# Design review: a minibinder against a HEPN domain-containing protein

The target was a HEPN domain-containing protein.

Target sequence: MKESEDAFAHGHLGNSVNRSYYAMFTAARALLALKEKDSSKHSGVIALFNQYIVKVGLLPREFSKFLRDAKRLRENSDYGDFVEITKEDAQVQLEDAKKFVEEAGKTLQKMIENPQ

Starting binder sequence: MSEERRRRIYQKHLGKILETLVQALNAESSRDGRRASERMDRILRALAEDLRRGQEEEEAAAQ

Computed backbone of the complex, before any changes:
């Protein structure tokens, strides 16, 4: 009974982590499009984001960490470990995603209004 | 291509981009998150096509 309920709860946390990752990844792709950069691979998008957005100062360095941590946690949820993702982990990812998307939206507007 | 034309092309798509980011953040499931990502893929491809077409038009006009 408890193990079944824990497995179900783990599934919900996995969905939350996946959602948070997609939100950040989608925002990163939008920023890169304005730099006319793209990659068919998730790791390529993350590397380009670091190079063309973070390293040039358009967003804080911590945002590269947000993406890398989110990708790693999403990958861990695919291994079937029943206790790898905690409620606290999922909450941190959601908070990171909210900050990421909010700041990415502001930066998109700045890049279009002042394309320096 | 001129900076003004490039900016107009970006502005044409900006609203949909921002809306899709909100959709992704507010997704209630992994499936809804993937749908937002796929919608963004379509928007960004349309943006890239507009940029390519705008560049070709300016090159043709300049002869």
């Amino acid at each position: 009974m408890k193990e079944s309920e824990d497995a179900f709860a783990h599934g919900h946390l996995g969905n939350s982590v996946n959602r948070s990752y997609y939100a950040m990844f989608t925002a990163a792709r939008a920023l890169l499009a304005l730099k006319e950069k793209d990659s068919s691979k998730h790791s390529g998008v993350i590397a380009l984001f670091n190079q063309y957005i973070v390293k040039v100062g358009l967003l804080p360095r911590e945002f590269s960490k947000f993406l890398r941590d989110a990708k790693r946690l999403r990958e861990n949820s695919d291994y079937g470990d029943f206790v790898e993702i905690t409620k606290e982990d999922a909450q941190v990812q959601l908070e990171d995603a909210k900050k990421f998307v909010e700041e990415a939206g502001k930066t998109l507007q700045k890049m279009i209004e002042n394309p320096q | 291509m001129s900076e003004e034309r490039r900016r107009r092309i970006y502005q044409k798509h900006l609203g949909k981009i921002l809306e899709t980011l909100v959709q992704a953040l507010n997704a209630e499931s992994s499936r809804d998150g993937r749908r937002a990502s796929e919608r963004m893929d379509r928007i960004l491809r349309a943006l890239a096509e507009d940029l390519r077409r705008g560049q070709e038009e300016e090159e043709a006009a300049a002869q």

All structures and binding outcomes described here were computed by a model, and none was measured.

## A24M

The first mutant replaced A24, in helix 1 of the binder, which rested against target A23. The substitution was predicted to be harmless but no real help, so the starting design remained the template, the best design so far. The methionine kept the A23 contact and also reached target Y22 and T26. There was apparently room for a longer side chain, but little to gain by filling it.

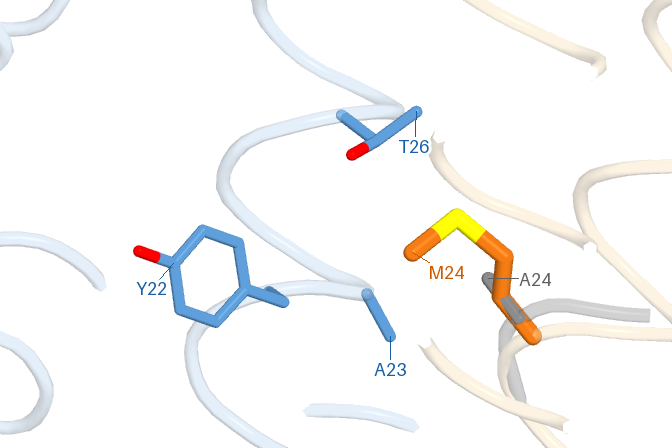
A24M beside target Y22, A23 and T26, with the old side chain in gray, the new one in orange and target residues in blue. Throughout, dashed lines are the polar contacts of just the one model drawn; the text counts only contacts that most of the models share.

## L51D

Binder L51, in helix 2, lay against target E36 and was changed to aspartate. Computed binding went down sharply, and the substitution was dropped. The mutant could not be placed reliably on the target. A likely cause was the exchange of a nonpolar contact for a negative charge next to the acidic E36.

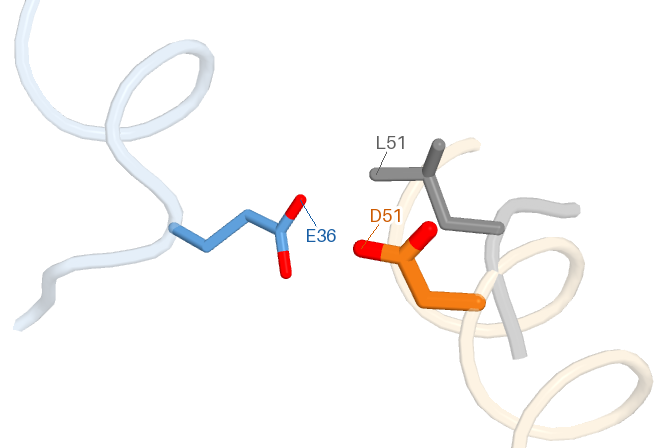
L51D near target E36, with the mutant laid onto the template's pose.

## G33Q

Glutamine replaced binder G33, a helix 2 residue with no consistent target contact. The substitution was predicted to improve binding, and this mutant became the template. Q33 formed a hydrogen bond with target N18 and lay against Y22, while binder S30 lost its hydrogen bond to target N15. The new contacts probably outweighed that loss, and replacing a flexible glycine may also have steadied the helix.

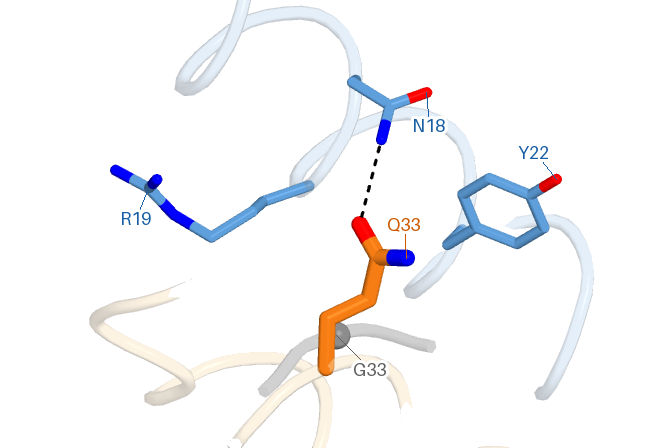
G33Q with target N18, R19 and Y22.

## S29W

S29, in the loop between the binder's helices, had no lasting contact with the target and was changed to tryptophan. The mutant came out level in the prediction, and the template was kept. The large ring only grazed target H12 and N15, presumably burying too little surface to matter.

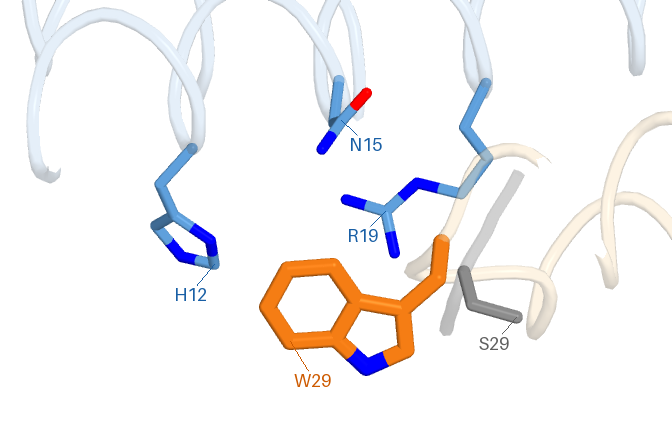
S29W with target H12, N15 and R19.

## Q33Y

This mutant put tyrosine in place of binder Q33, which hydrogen-bonded to target N18 and touched Y22. It fell far behind in the prediction, so glutamine stayed. The tyrosine still met Y22 but made no bond to N18. Farther along helix 2, binder M40 lost contact with target A30, and binder L44 with target A33. The rigid ring may have nudged the helix out of its seat, in addition to giving up a polar interaction.

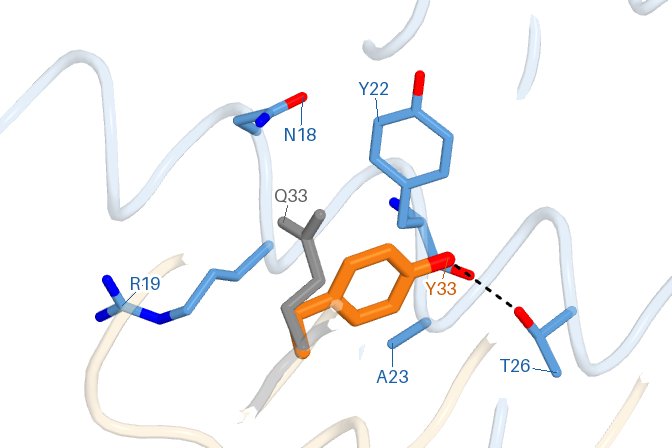
Q33Y with target N18, R19, Y22, A23 and T26.

## L21H

Binder L21, in helix 1, sat against target T26 and A27 and was replaced by histidine. The substitution was predicted to weaken binding greatly and was discarded. No dependable bound arrangement emerged. The leucine had covered a largely nonpolar patch of a target helix, where a polar ring would probably be costly to bury.

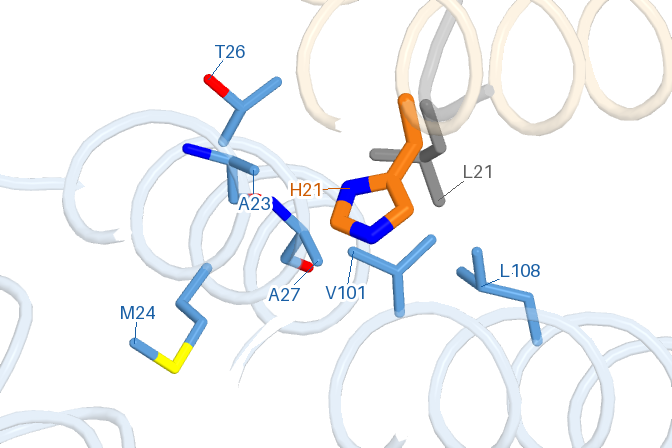
L21H laid onto the template's pose, with target A23, M24, T26, A27, V101 and L108.

## L44S

Serine replaced binder L44, which reached from helix 2 to target R29, A30 and A33. This was predicted to be very harmful, and the template kept its leucine. The model found no convincing placement for the mutant. A small polar side chain probably could not cover the alanines and the nonpolar stem of the arginine as leucine had.

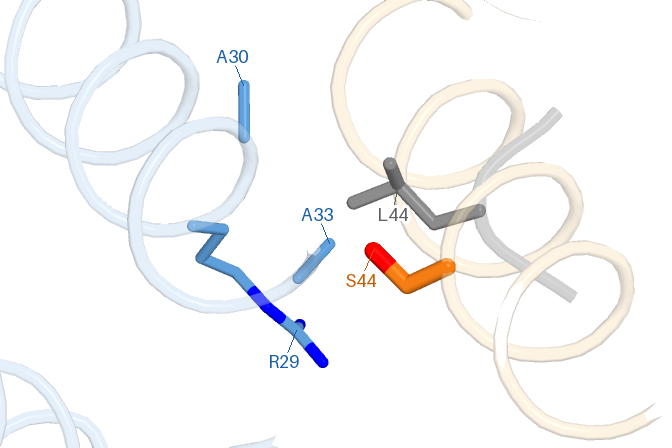
L44S with target R29, A30 and A33.

## A24M on the G33Q template

A24M was tried again, now alongside Q33, with binder A24 still touching target A23. Computed binding hardly moved, and the substitution was not adopted. The methionine again spanned target Y22, A23 and T26, but this time binder M40 came away from target A30 and binder L44 from target A33. Gains and losses may have canceled, although the earlier A24M mutant suggested that the added contacts were worth little anyway.

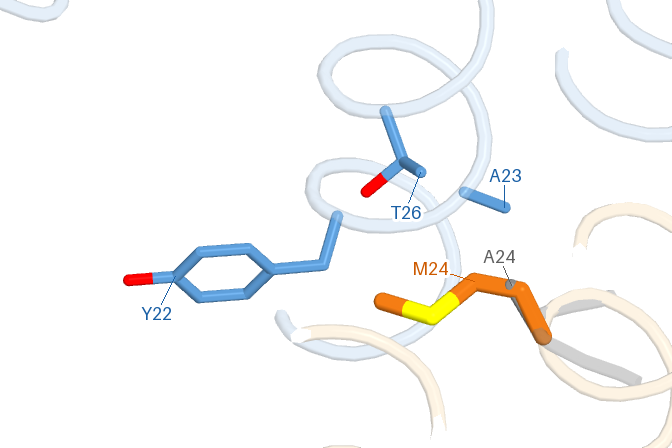
A24M with target Y22, A23 and T26.

## L14V

Binder L14, in helix 1, contacted target Q109 and I112 and was shortened to valine. The change was predicted to impair binding, so L14 was retained. The valine touched I112 but no longer reached Q109, and a new contact between binder R7 and target P115 did not make up the difference. Shorter reach was the likely cause, perhaps compounded by the lower helix preference of a beta-branched residue.

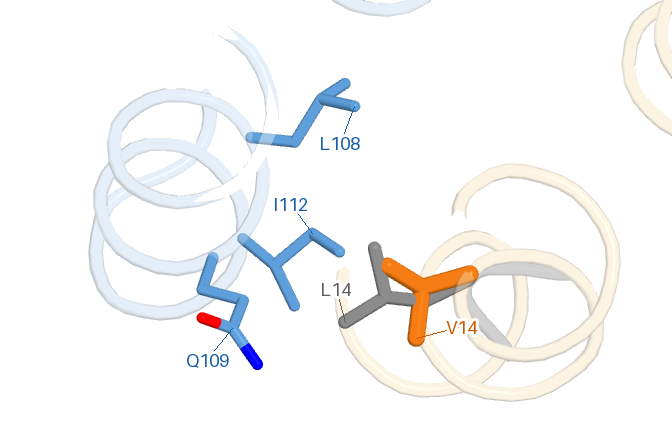
L14V with target L108, Q109 and I112.

## L44D

Binder L44, resting on target R29, A30 and A33, was next changed to aspartate. Computed binding went down steeply, and the template stood. The aspartate made no stable target contact, not even with the positive R29, and the binder shifted on the target.

In the shifted position, binder R6 lost its salt bridge to target E36, and binder Y10 lost both its hydrogen bond to the backbone of target L34 and its contact with I112. Binder Y10 and L14 picked up target A33 and A30, respectively, while binder E3 came close to the like-charged target E36. Together with L44S, this suggested that nonpolar bulk at position 44 held the wider interface in register.

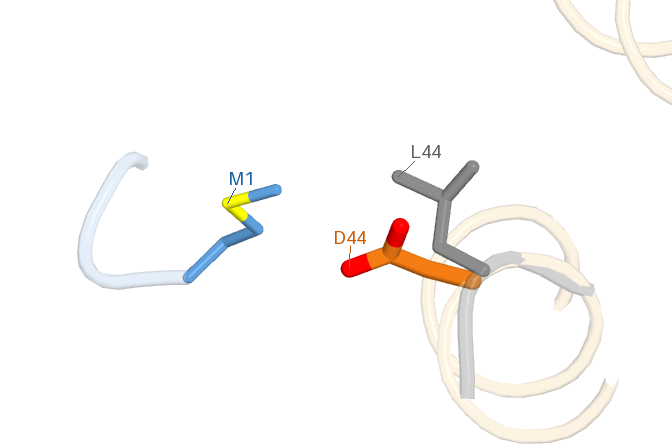
L44D with target M1, showing the template binder laid onto the new pose.

## S30E

Glutamate replaced S30, at the start of binder helix 2, which had no persistent target contact in this template. The substitution was predicted to be neutral and was not carried forward. The glutamate just brushed target N15 and probably stayed mostly in solvent.

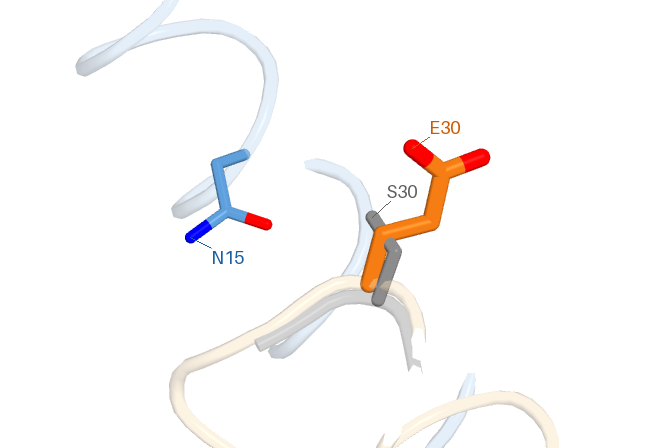
S30E with target N15.

## E28L

Binder E28, a loop residue without a regular partner on the target, was changed to leucine. The mutant came out far behind in the prediction and was set aside. The leucine did gain a contact with target E3, so the contacts did not explain the loss. The glutamate may have supported the loop's shape or offered a favorable charge near target R19, but neither idea was tested.

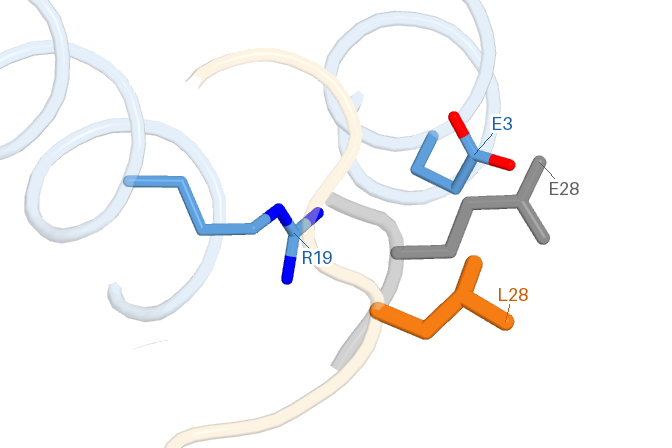
E28L with target E3 and R19.

## A27S

In this template, A27 of the binder loop made only glancing contact with target R19. Changing it to serine was predicted to be harmless, without benefit, and alanine stayed. The serine touched R19 just as lightly, suggesting that a small hydroxyl fitted but found no useful partner.

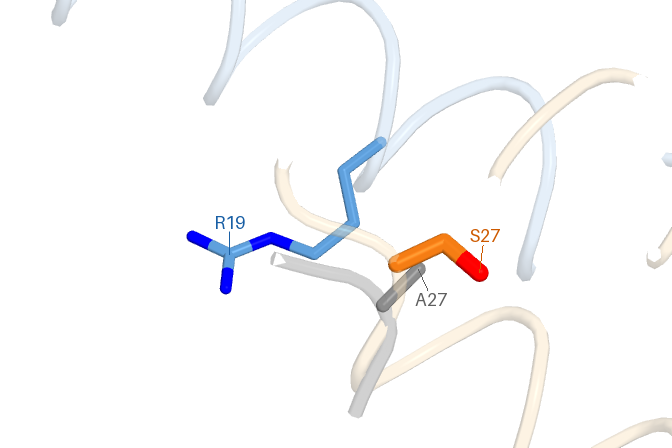
A27S with target R19.

## G15D

Aspartate replaced binder G15, a helix 1 residue that did not engage the target. Computed binding was essentially unchanged, and the template was kept. The aspartate made no steady contact either, which probably explained why its charge was tolerated.

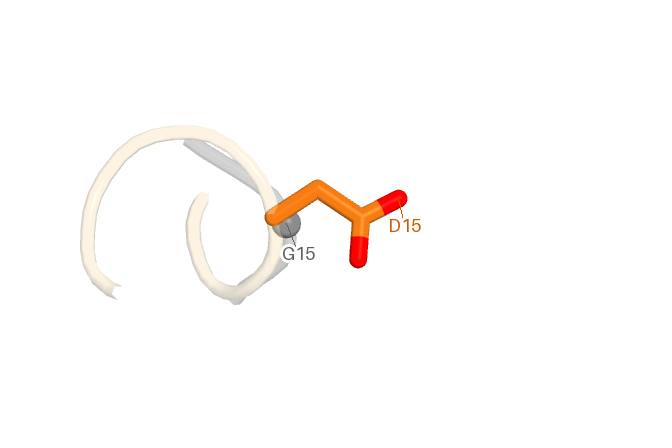
G15D, with no target residue close enough to be drawn.

## R6K

Binder R6, in helix 1, formed a salt bridge with target E36 and was exchanged for lysine. The prediction put mutant and template about even, so arginine remained. The lysine kept the positive charge but had no lasting contact with the target. The R6 salt bridge therefore seemed to contribute little, as is common for ion pairs exposed to water.

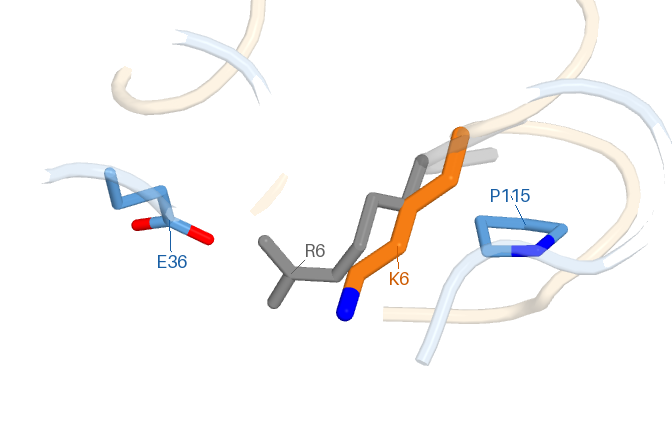
R6K with target E36 and P115.

## D41L

Leucine replaced binder D41, the helix 2 residue that formed a salt bridge with target R29. The substitution was predicted to weaken binding and was not kept. The leucine only skimmed R29, and an added contact between binder Q11 and target I112 did not compensate. This ion pair appeared to matter, possibly because it held R29 where binder L44 could lie against it.

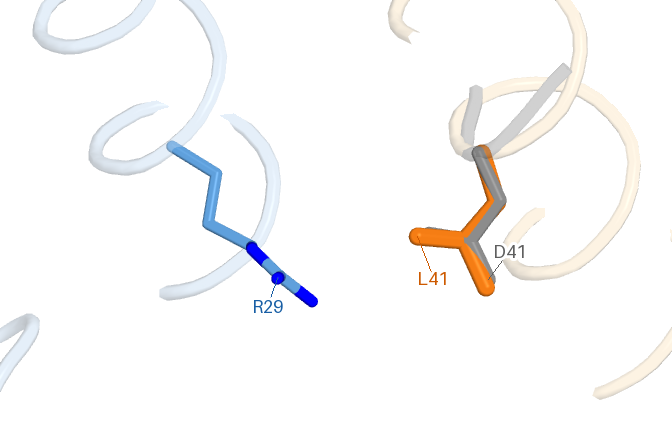
D41L with target R29.

## Y10K

Binder Y10, in helix 1, hydrogen-bonded to the backbone of target L34 and lay against L34 and I112. It was changed to lysine. Computed binding went up, and the mutant, carrying both G33Q and Y10K, became the template.

The lysine preserved the backbone hydrogen bond and the contacts with L34 and I112, and it added a salt bridge to target E36. Binder Q11 also came into contact with I112. The lysine's methylene chain probably stood in for the ring along the nonpolar surface, while its charged tip suited the backbone carbonyl and the nearby acid.

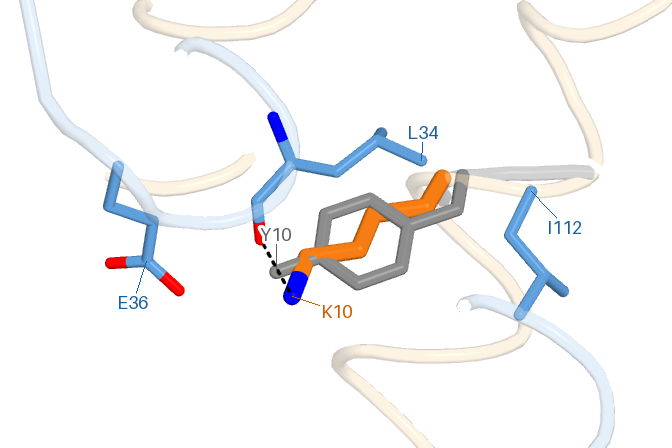
Y10K with target L34, E36 and I112.

## E3D

The binder's E3, near the start of helix 1, lightly touched target P115 and was shortened to aspartate. This was predicted to make no real difference, and the template kept E3. The aspartate lost even that faint contact, which had presumably been worth little.

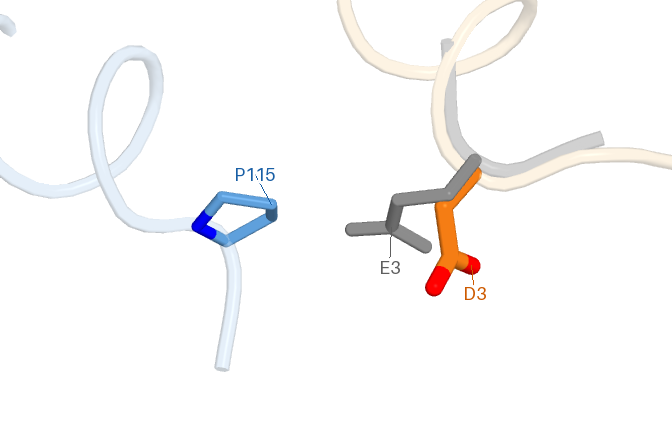
E3D with target P115.

## A27E

Glutamate replaced binder A27, whose loop backbone hydrogen-bonded to target R19 in the current template. The substitution was predicted to be harmful and was left out. Despite the opposite charges, no salt bridge formed, and the backbone bond gave way to a marginal contact with R19.

Nearby, the backbone of binder L25 took up a hydrogen bond to R19, and L25 also met target A23. Binder Q33 left target Y22 and bonded to the backbone of target N15. Since serine had been tolerated here, the larger, charged side chain probably pushed the loop region into a less favorable arrangement.

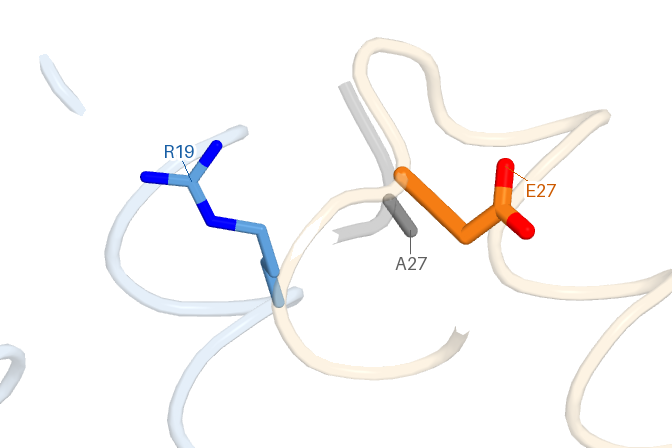
A27E with target R19.

## The final design: G33Q and Y10K

The best design carried G33Q and Y10K, each predicted to be helpful when it was introduced. It came out far ahead of the starting design in the prediction, and its interface was modelled with confidence.

Final binder sequence: MSEERRRRIKQKHLGKILETLVQALNAESSRDQRRASERMDRILRALAEDLRRGQEEEEAAAQ

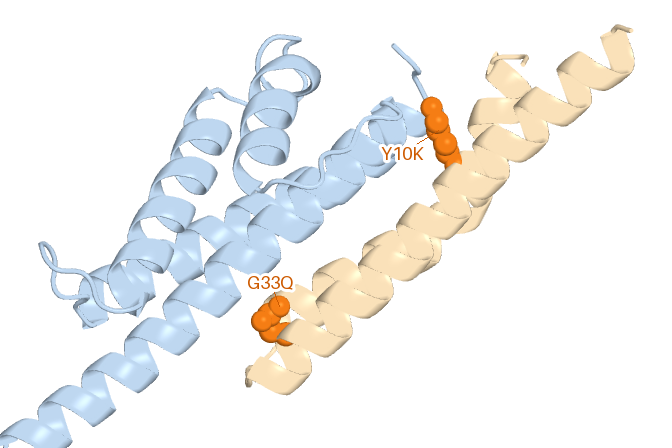
The whole final complex, with the target in pale blue, the binder in pale orange and the side chains that differ from the start as orange spheres.

## What this target wants from a binder

The predictions favored a nonpolar core laid across the target's helices. Binder L21 on target T26 and A27, and binder L44 on target R29, A30 and A33, tolerated none of the polar replacements tried. Position 14 favored leucine over the shorter valine against target Q109 and I112, and position 51 strongly favored leucine over aspartate beside target E36. The final model also placed binder L18 on target G105 and Q109, binder L25 on target A97, K98 and V101, and binder M40 on target T26 and A30, but these positions were never varied.

Around that core, the predictions favored flexible side chains that combined packing with a polar tip. Lysine at binder position 10 engaged target L34, I112 and E36 together. Glutamine at position 33 did better than glycine or tyrosine. In the final model it lay against target R19 and Y22 without its earlier hydrogen bond to N18, so that bond may not be essential. Aspartate at position 41, paired with target R29, was also worth keeping.

In the binder loop, the predictions favored a small residue at position 27 and, for unclear reasons, glutamate over leucine at position 28. The substitutions tried at binder positions 3, 6, 15, 24, 29 and 30 left computed binding about the same, even when they added contacts. The changes to avoid, by these predictions, were polar or charged residues in the leucine core, a shorter side chain at position 14, an acid facing target E36, loss of the acid facing target R29, tyrosine at position 33 and a long acidic side chain at position 27.